The target is a YlbF family regulator from Peptococcaceae: MLGTGGVKVSLEKIYDMAVELGKAIAETEEFKDMKQSELAIMRNEDAAGLVEKLNNAKRGVERKKMLGELTEADAIEMGEIEKEVLSNQVVKQSFEANAMFNNFMQKISVKIRDGIREKSDHLV

The starting design is a 90-residue minibinder: SSVSGVFAPLAALGKNSPGLQFYAYDLMDIAEKKGYDLDDVDDVIKAMEELAKEGPPDYKEIYELTKKKGPEAVRDSAAFLAEFIKELRQ

Folding the sequences together gives this model.
Amino acid sequence: MLGTGGVKVSLEKIYDMAVELGKAIAETEEFKDMKQSELAIMRNEDAAGLVEKLNNAKRGVERKKMLGELTEADAIEMGEIEKEVLSNQVVKQSFEANAMFNNFMQKISVKIRDGIREKSDHLV
Amino acid sequence: SSVSGVFAPLAALGKNSPGLQFYAYDLMDIAEKKGYDLDDVDDVIKAMEELAKEGPPDYKEIYELTKKKGPEAVRDSAAFLAEFIKELRQ
Repeated sequence: MLGTGGVKVSLEKIYDMAVELGKAIAETEEFKDMKQSELAIMRNEDAAGLVEKLNNAKRGVERKKMLGELTEADAIEMGEIEKEVLSNQVVKQSFEANAMFNNFMQKISVKIRDGIREKSDHLV
Repeated sequence: SSVSGVFAPLAALGKNSPGLQFYAYDLMDIAEKKGYDLDDVDDVIKAMEELAKEGPPDYKEIYELTKKKGPEAVRDSAAFLAEFIKELRQ
């Protein structure tokens, strides 16, 4: 059935476009490097142990903050753990790959905003 | 807390890991398809096994790495995933 006014963009159409964007993102080197680096951590017992140590330390600091018990000594110890963790090349490479993926996703978000602004500039 | 003292590969990725989040959502999808209860650790293990069989190739490797650390690591990973999924649903 044709001629019932102009074509409207449905929510289903928007969701389909988002899925196609997700498929394209999955093919990028940024996504693949991030995935490979996470697998590399899981394959390396020393790297996995360091990340677990870091995660446990972060939870401990968060608990102390909520209880009002966080000290300067706790912050110094946290910094030492972070330095130890980043000395492992598998972990460091994974953090770098995650940063690159996050930067790429930020660029994607900017492009979406550019599209919104381009369309909405006709409302002035 | 409950994950300390266990060498579970999935727990090592941490809550902010994109890979852990993708895995958890795929686990929910296959559990819904198969009728598994993700509050039940045994059912989570079944879902992990199904993902290793039917999912992307890296899910098989994740399961095999977990299994290599022993049956206690498999159960601890499943318990961790059950709690993580509860947090995602909130």

The site is a helical surface where the target's nonpolar F31, M34, L39 and M42 lie among the charged K35, E38 and R43. The binder gathers L10 (helix 1), I62 and L65 (helix 4) around target M42, while its D58 and E61 form salt bridges to K35 and R43. Binder S17 and the G19 backbone hydrogen-bond to E38, and P18 and F22 (helix 2) rest on M34 and F31.

All structures and effects here come from comparing computed models, not from measurement. Each mutant is judged against its parent, the best design so far.

## Y36F

Y36F is predicted to leave binding about the same. This binder loop position has no lasting contact with the target, with or without its hydroxyl.

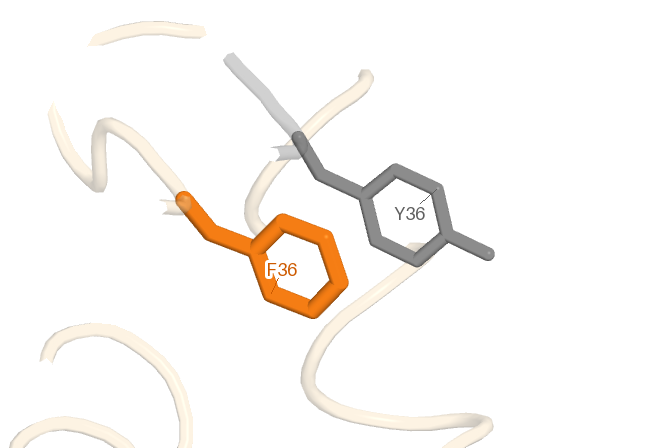
Y36F, with the old side chain gray and the new orange; target residues, blue in other close-ups, are too distant to appear. Throughout, dashed lines are the polar contacts of just the one model drawn; the description keeps to bonds found in a majority of the models.

## N16T

With N16T, predicted binding is essentially unchanged. The loop asparagine has no regular partner, and threonine only grazes target N98 and N102.

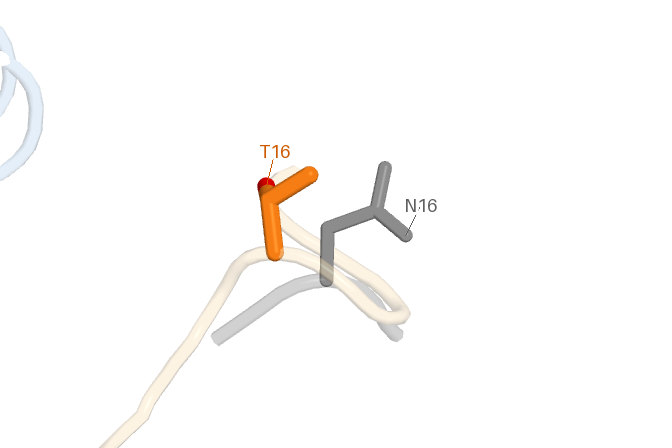
N16T, with no target residue near enough to draw.

## S1W/L13T

S1W/L13T is predicted to weaken binding. The parent's terminal S1 brushes target R59, and L13 in helix 1 brushes E38. The mutant cannot be placed reliably, so contacts do not explain the loss.

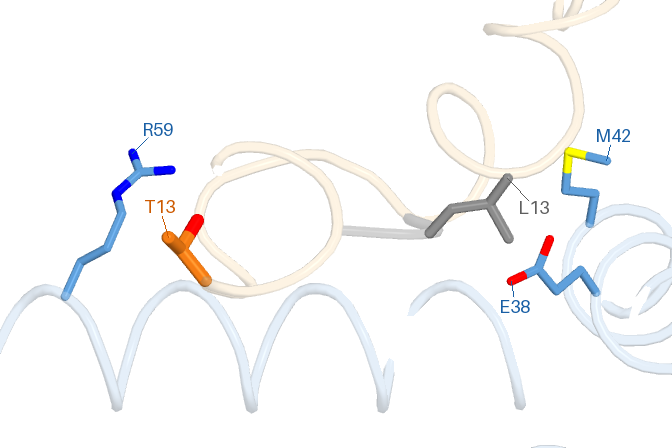
L13T on the parent's pose, beside target E38, M42 and R59.

## P9V/L13N

P9V/L13N makes little predicted difference. In helix 1, valine meets target E38, I41, M42 and V51, where proline had no settled contact, and N13 skims N98. A salt bridge from binder K69 to E52 appears, but the S17 hydrogen bond to E38 goes, perhaps offsetting the gains.

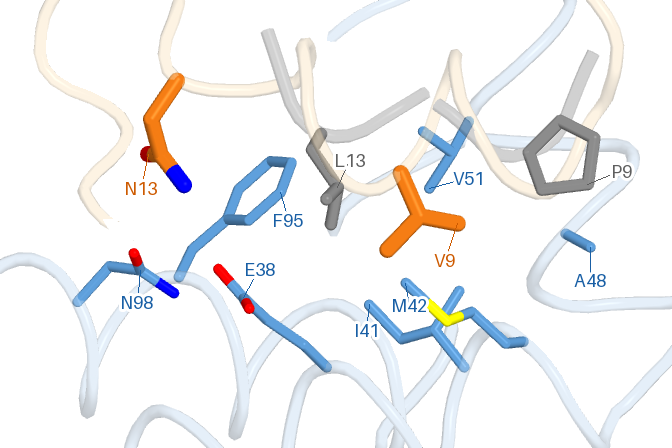
P9V/L13N in the new pose, near target E38, I41, M42, V51 and N98.

## L10Y/L13N

Predicted binding holds level with L10Y/L13N. Tyrosine keeps leucine's contact with target M42 and extends to E38, while N13 hydrogen-bonds to N98. The added contacts bring no clear benefit, and the starting design remains the parent.

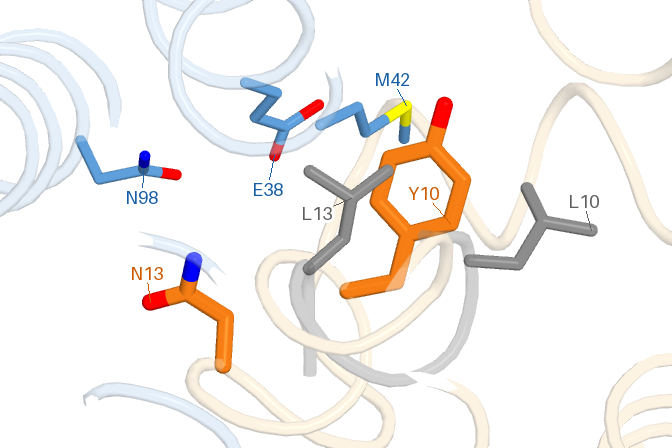
L10Y/L13N in the new pose, with target E38, M42 and N98.

## A12E/P18R

A12E/P18R is expected to weaken binding. Binder A12 lies at the edge of target V51 and N55, and P18 sits on M34. Placing charges near these nonpolar groups may be costly, though the mutant's pose is too uncertain to tell.

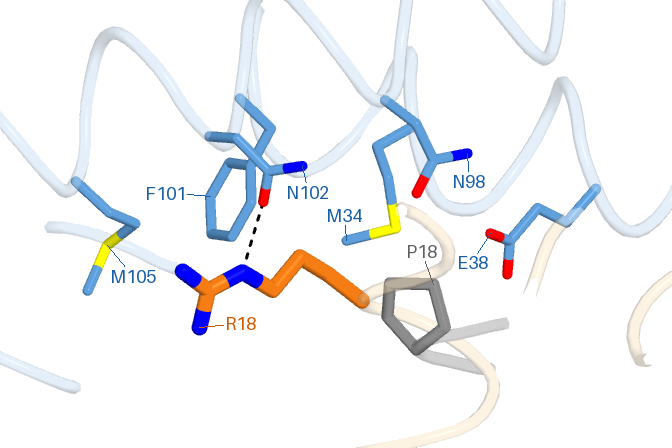
P18R among target M34, E38, F101 and M105.

## E61W

Weaker binding is predicted for E61W. The edit removes the helix 4 carboxylate that pairs with target R43, and no dependable pose emerges. A bulky neutral ring appears to be a poor substitute for that charge.

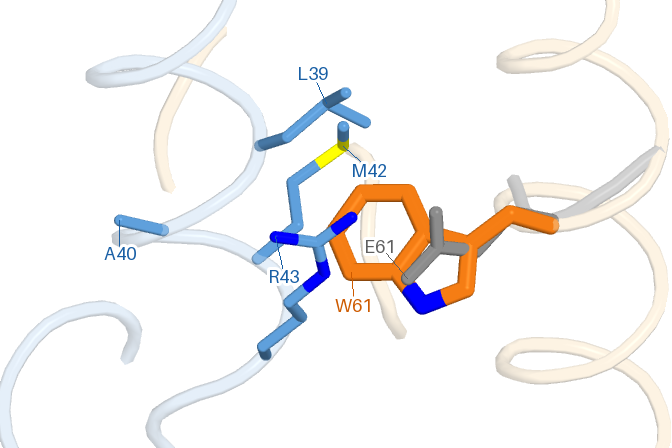
E61W on the parent's pose, near target L39, M42 and R43.

## E61L/L65D

E61L/L65D is predicted to weaken binding. It takes away the acidic partner of target R43 and puts a charge where leucine covered M42. Either could hurt, and the mutant's placement is uncertain.

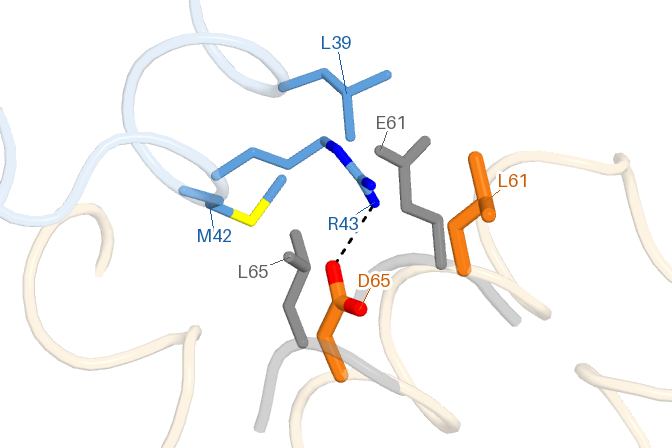
E61L/L65D facing target L39, M42 and R43.

## L10Y/D58E

L10Y/D58E is predicted to strengthen binding and becomes the parent. Y10 spans target E38 and M42. E58, one methylene longer than aspartate, keeps the K35 salt bridge and L39 contact while also lying against K35. That extra reach may help, although neither edit is tested alone.

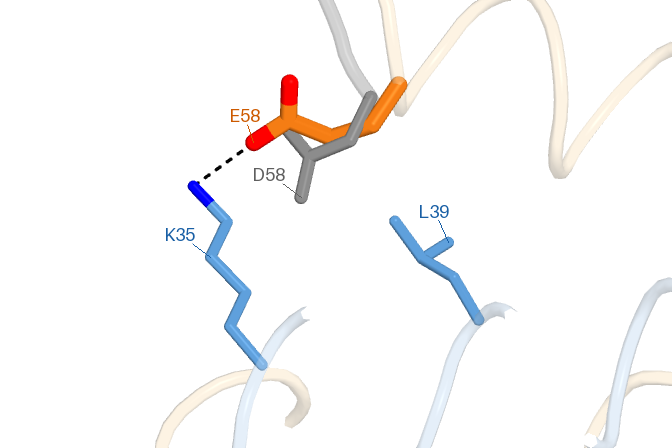
D58E with target K35 and L39.

## E58N

E58N is predicted to weaken binding sharply. The shorter, neutral asparagine still touches target L39 but loses both packing and charge pairing with K35, and binder I62 slips off L39. Length, charge or both seem to matter here.

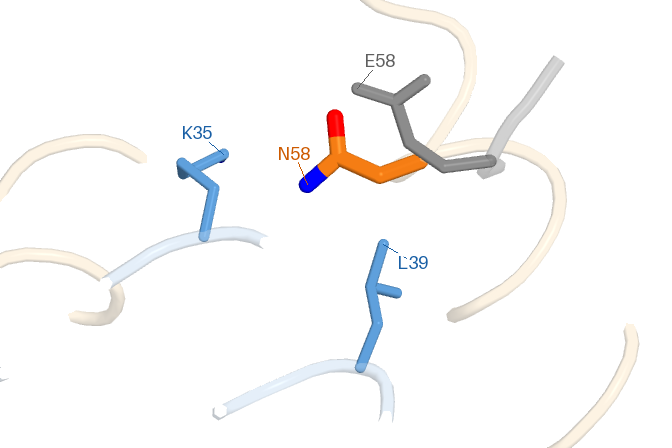
E58N with target K35 and L39.

## S1Q/L13P

For S1Q/L13P, the prediction is weaker binding. Q1 finds no regular partner, and position 13 moves from target N98 to K58 as binder A8 and P9 lose contacts. Proline lacks a backbone NH and may distort helix 1.

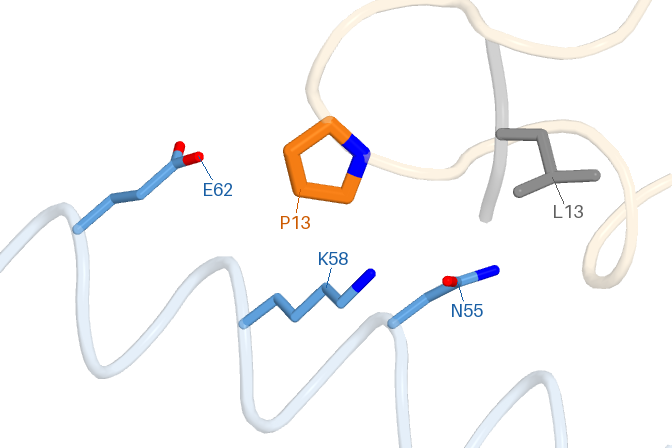
L13P in the new pose, near target N55, K58 and E62.

## L13N/F22L

Stronger binding is predicted for L13N/F22L, and both edits carry forward. Position 13 leaves target N98 to lie on M34 and hydrogen-bond to E38, a natural partner for an amide. L22 keeps the F31 contact and adds K35. L13N brought no gain in earlier pairs, so the benefit may depend on F22L or on the changed parent.

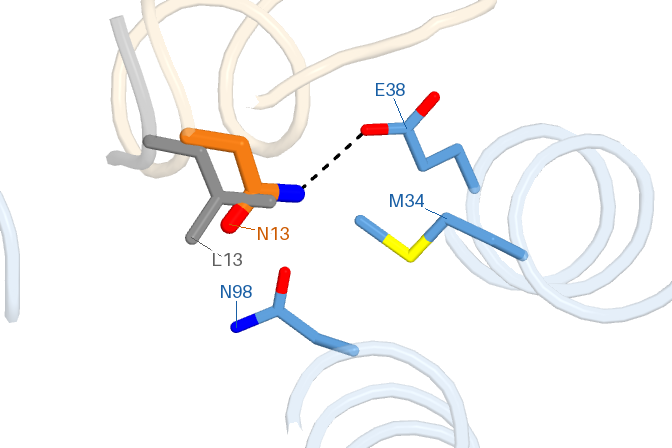
L13N with target M34, E38 and N98.

## P9V/K67E

P9V/K67E is predicted to weaken binding. Valine meets target E38, I41 and M42 just as proline now does, and position 67 in helix 4 has no stable contact in either form. The contacts leave the loss unexplained.

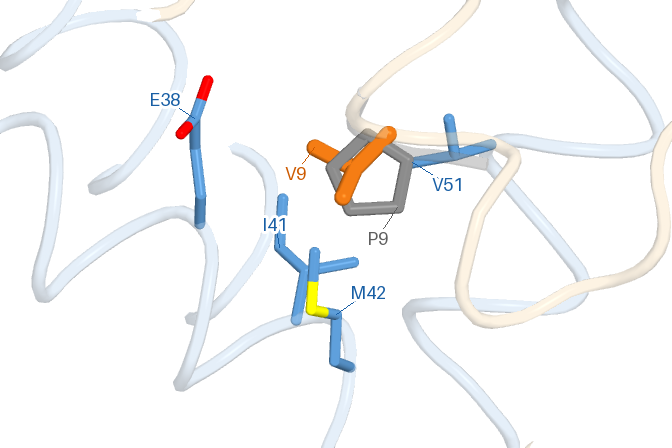
P9V against target E38, I41, M42 and V51.

## P9V/T66V

P9V/T66V leaves predicted binding much as it was. Valine again reproduces proline's contacts, and position 66 in helix 4 does not engage the target. This tolerance hints that K67E caused the preceding loss, without proving it.

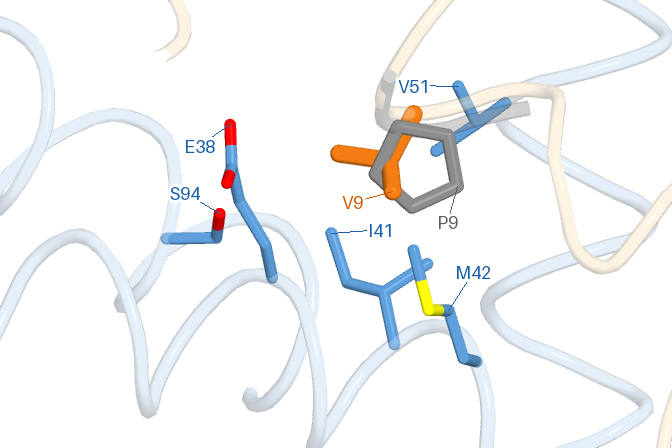
P9V near target E38, I41, M42, V51 and S94.

## G5P/S77A

A large loss of binding is predicted for G5P/S77A. The G5 backbone in helix 1 hydrogen-bonds to target E52, whereas proline, with no amide hydrogen to donate, only grazes it. Position 77 in helix 5 has no lasting target contact, making G5P the likelier cause.

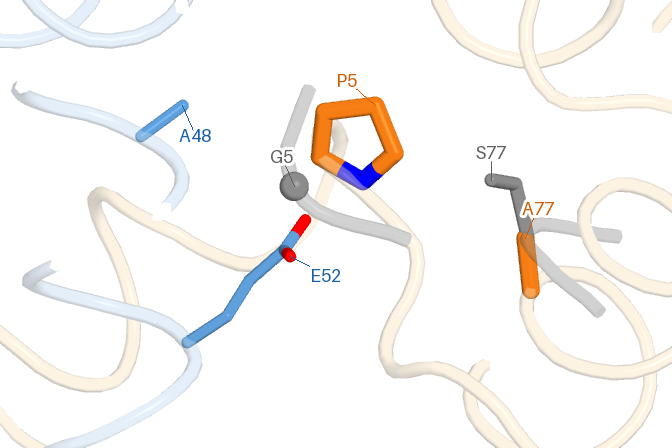
G5P/S77A, with target A48 and E52.

## P9Y/A12I

P9Y/A12I is expected to weaken binding. Both larger helix 1 side chains find new partners: Y9 hydrogen-bonds to target S94, and I12 reaches L54, K58 and F95. However, the pose shifts, binder positions 9 and 10 leave M42, and A8 loses its backbone hydrogen bond to N55. The bulk seems to displace the helix.

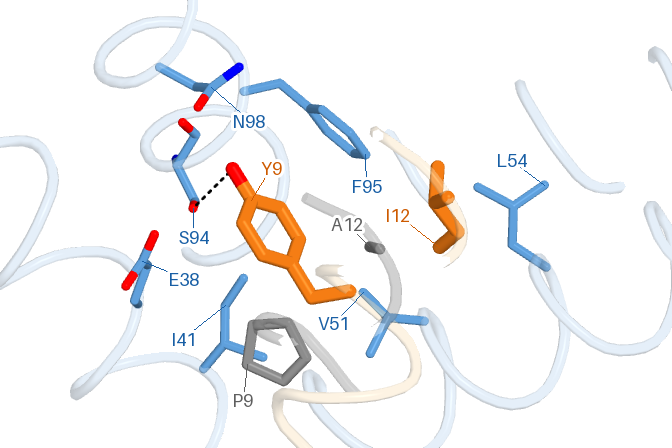
P9Y/A12I among target I41, V51, L54, S94 and F95.

## Y10W

Y10W is predicted to strengthen binding and gives the new parent. Tyrosine lay against target E38 and M42; tryptophan keeps M42 and hydrogen-bonds to E38. Indole offers a broad nonpolar face and an NH donor, which plausibly suits this mixed patch. The gain comes even though binder E58 loses its salt bridge to K35.

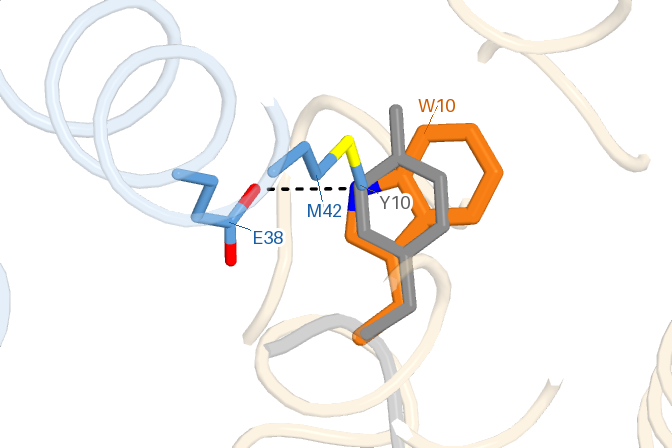
Y10W with target E38 and M42.

## I62L/L65Y

With I62L/L65Y, binding is predicted to weaken greatly. In helix 4, L62 keeps target M42 but loses L39, while Y65 leaves R43 for M42 and a hydrogen bond to E52. The binder shifts, and its V6 and A8 lose packing, suggesting that the reshaped helix 4 surface unsettles helix 1.

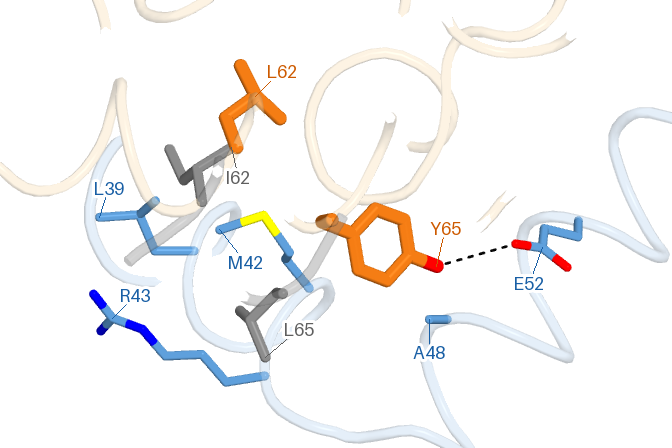
I62L/L65Y near target L39, M42, R43 and E52.

## S4G/L65A

S4G/L65A is predicted to weaken binding. Glycine in helix 1 hardly reaches target E52, on which serine rested, and alanine gives up leucine's contact with R43. Both edits trim packing, and their shares cannot be separated.

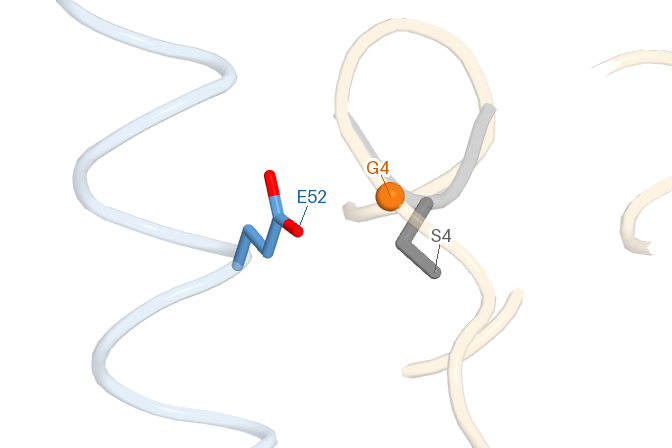
S4G beside target E52.

## What the target favors

The best design is the Y10W mutant, which carries L10W/L13N/F22L/D58E relative to the start and is predicted to bind far more strongly than that design: SSVSGVFAPWAANGKNSPGLQLYAYDLMDIAEKKGYDLDDVDDVIKAMEELAKEGPPEYKEIYELTKKKGPEAVRDSAAFLAEFIKELRQ

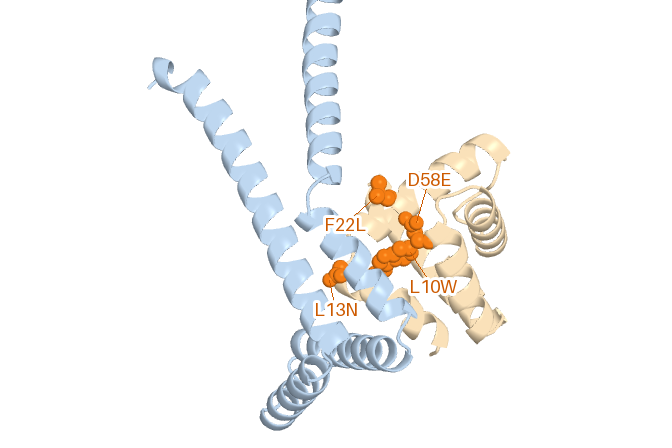
The final complex, target pale blue and binder pale orange, with the side chains of L10W/L13N/F22L/D58E as orange spheres.

The predictions favor nonpolar cover for target M42, supplied by binder V6, P9, W10 and I62, and hydrogen-bond donors around target E38, supplied by W10, N13 and S17. Tryptophan at position 10 serves both roles and is the only gain traced to a single edit. Binder P18 covers the patch formed by target F31, M34 and F101, while the G5 and A8 backbones hold E52 and N55.

On binder helix 4, the models prefer glutamate at 61 opposite target R43, with isoleucine at 62 and leucine at 65. They also favor glutamate over asparagine at 58, although its salt bridge need not persist.

The predictions argue against removing either acid. From paired edits, and so less certainly, they also disfavor proline at binder positions 5 and 13, charge at 12, 18 and 65, and extra bulk at 9, 12 and 65 that wins new contacts at the cost of established ones.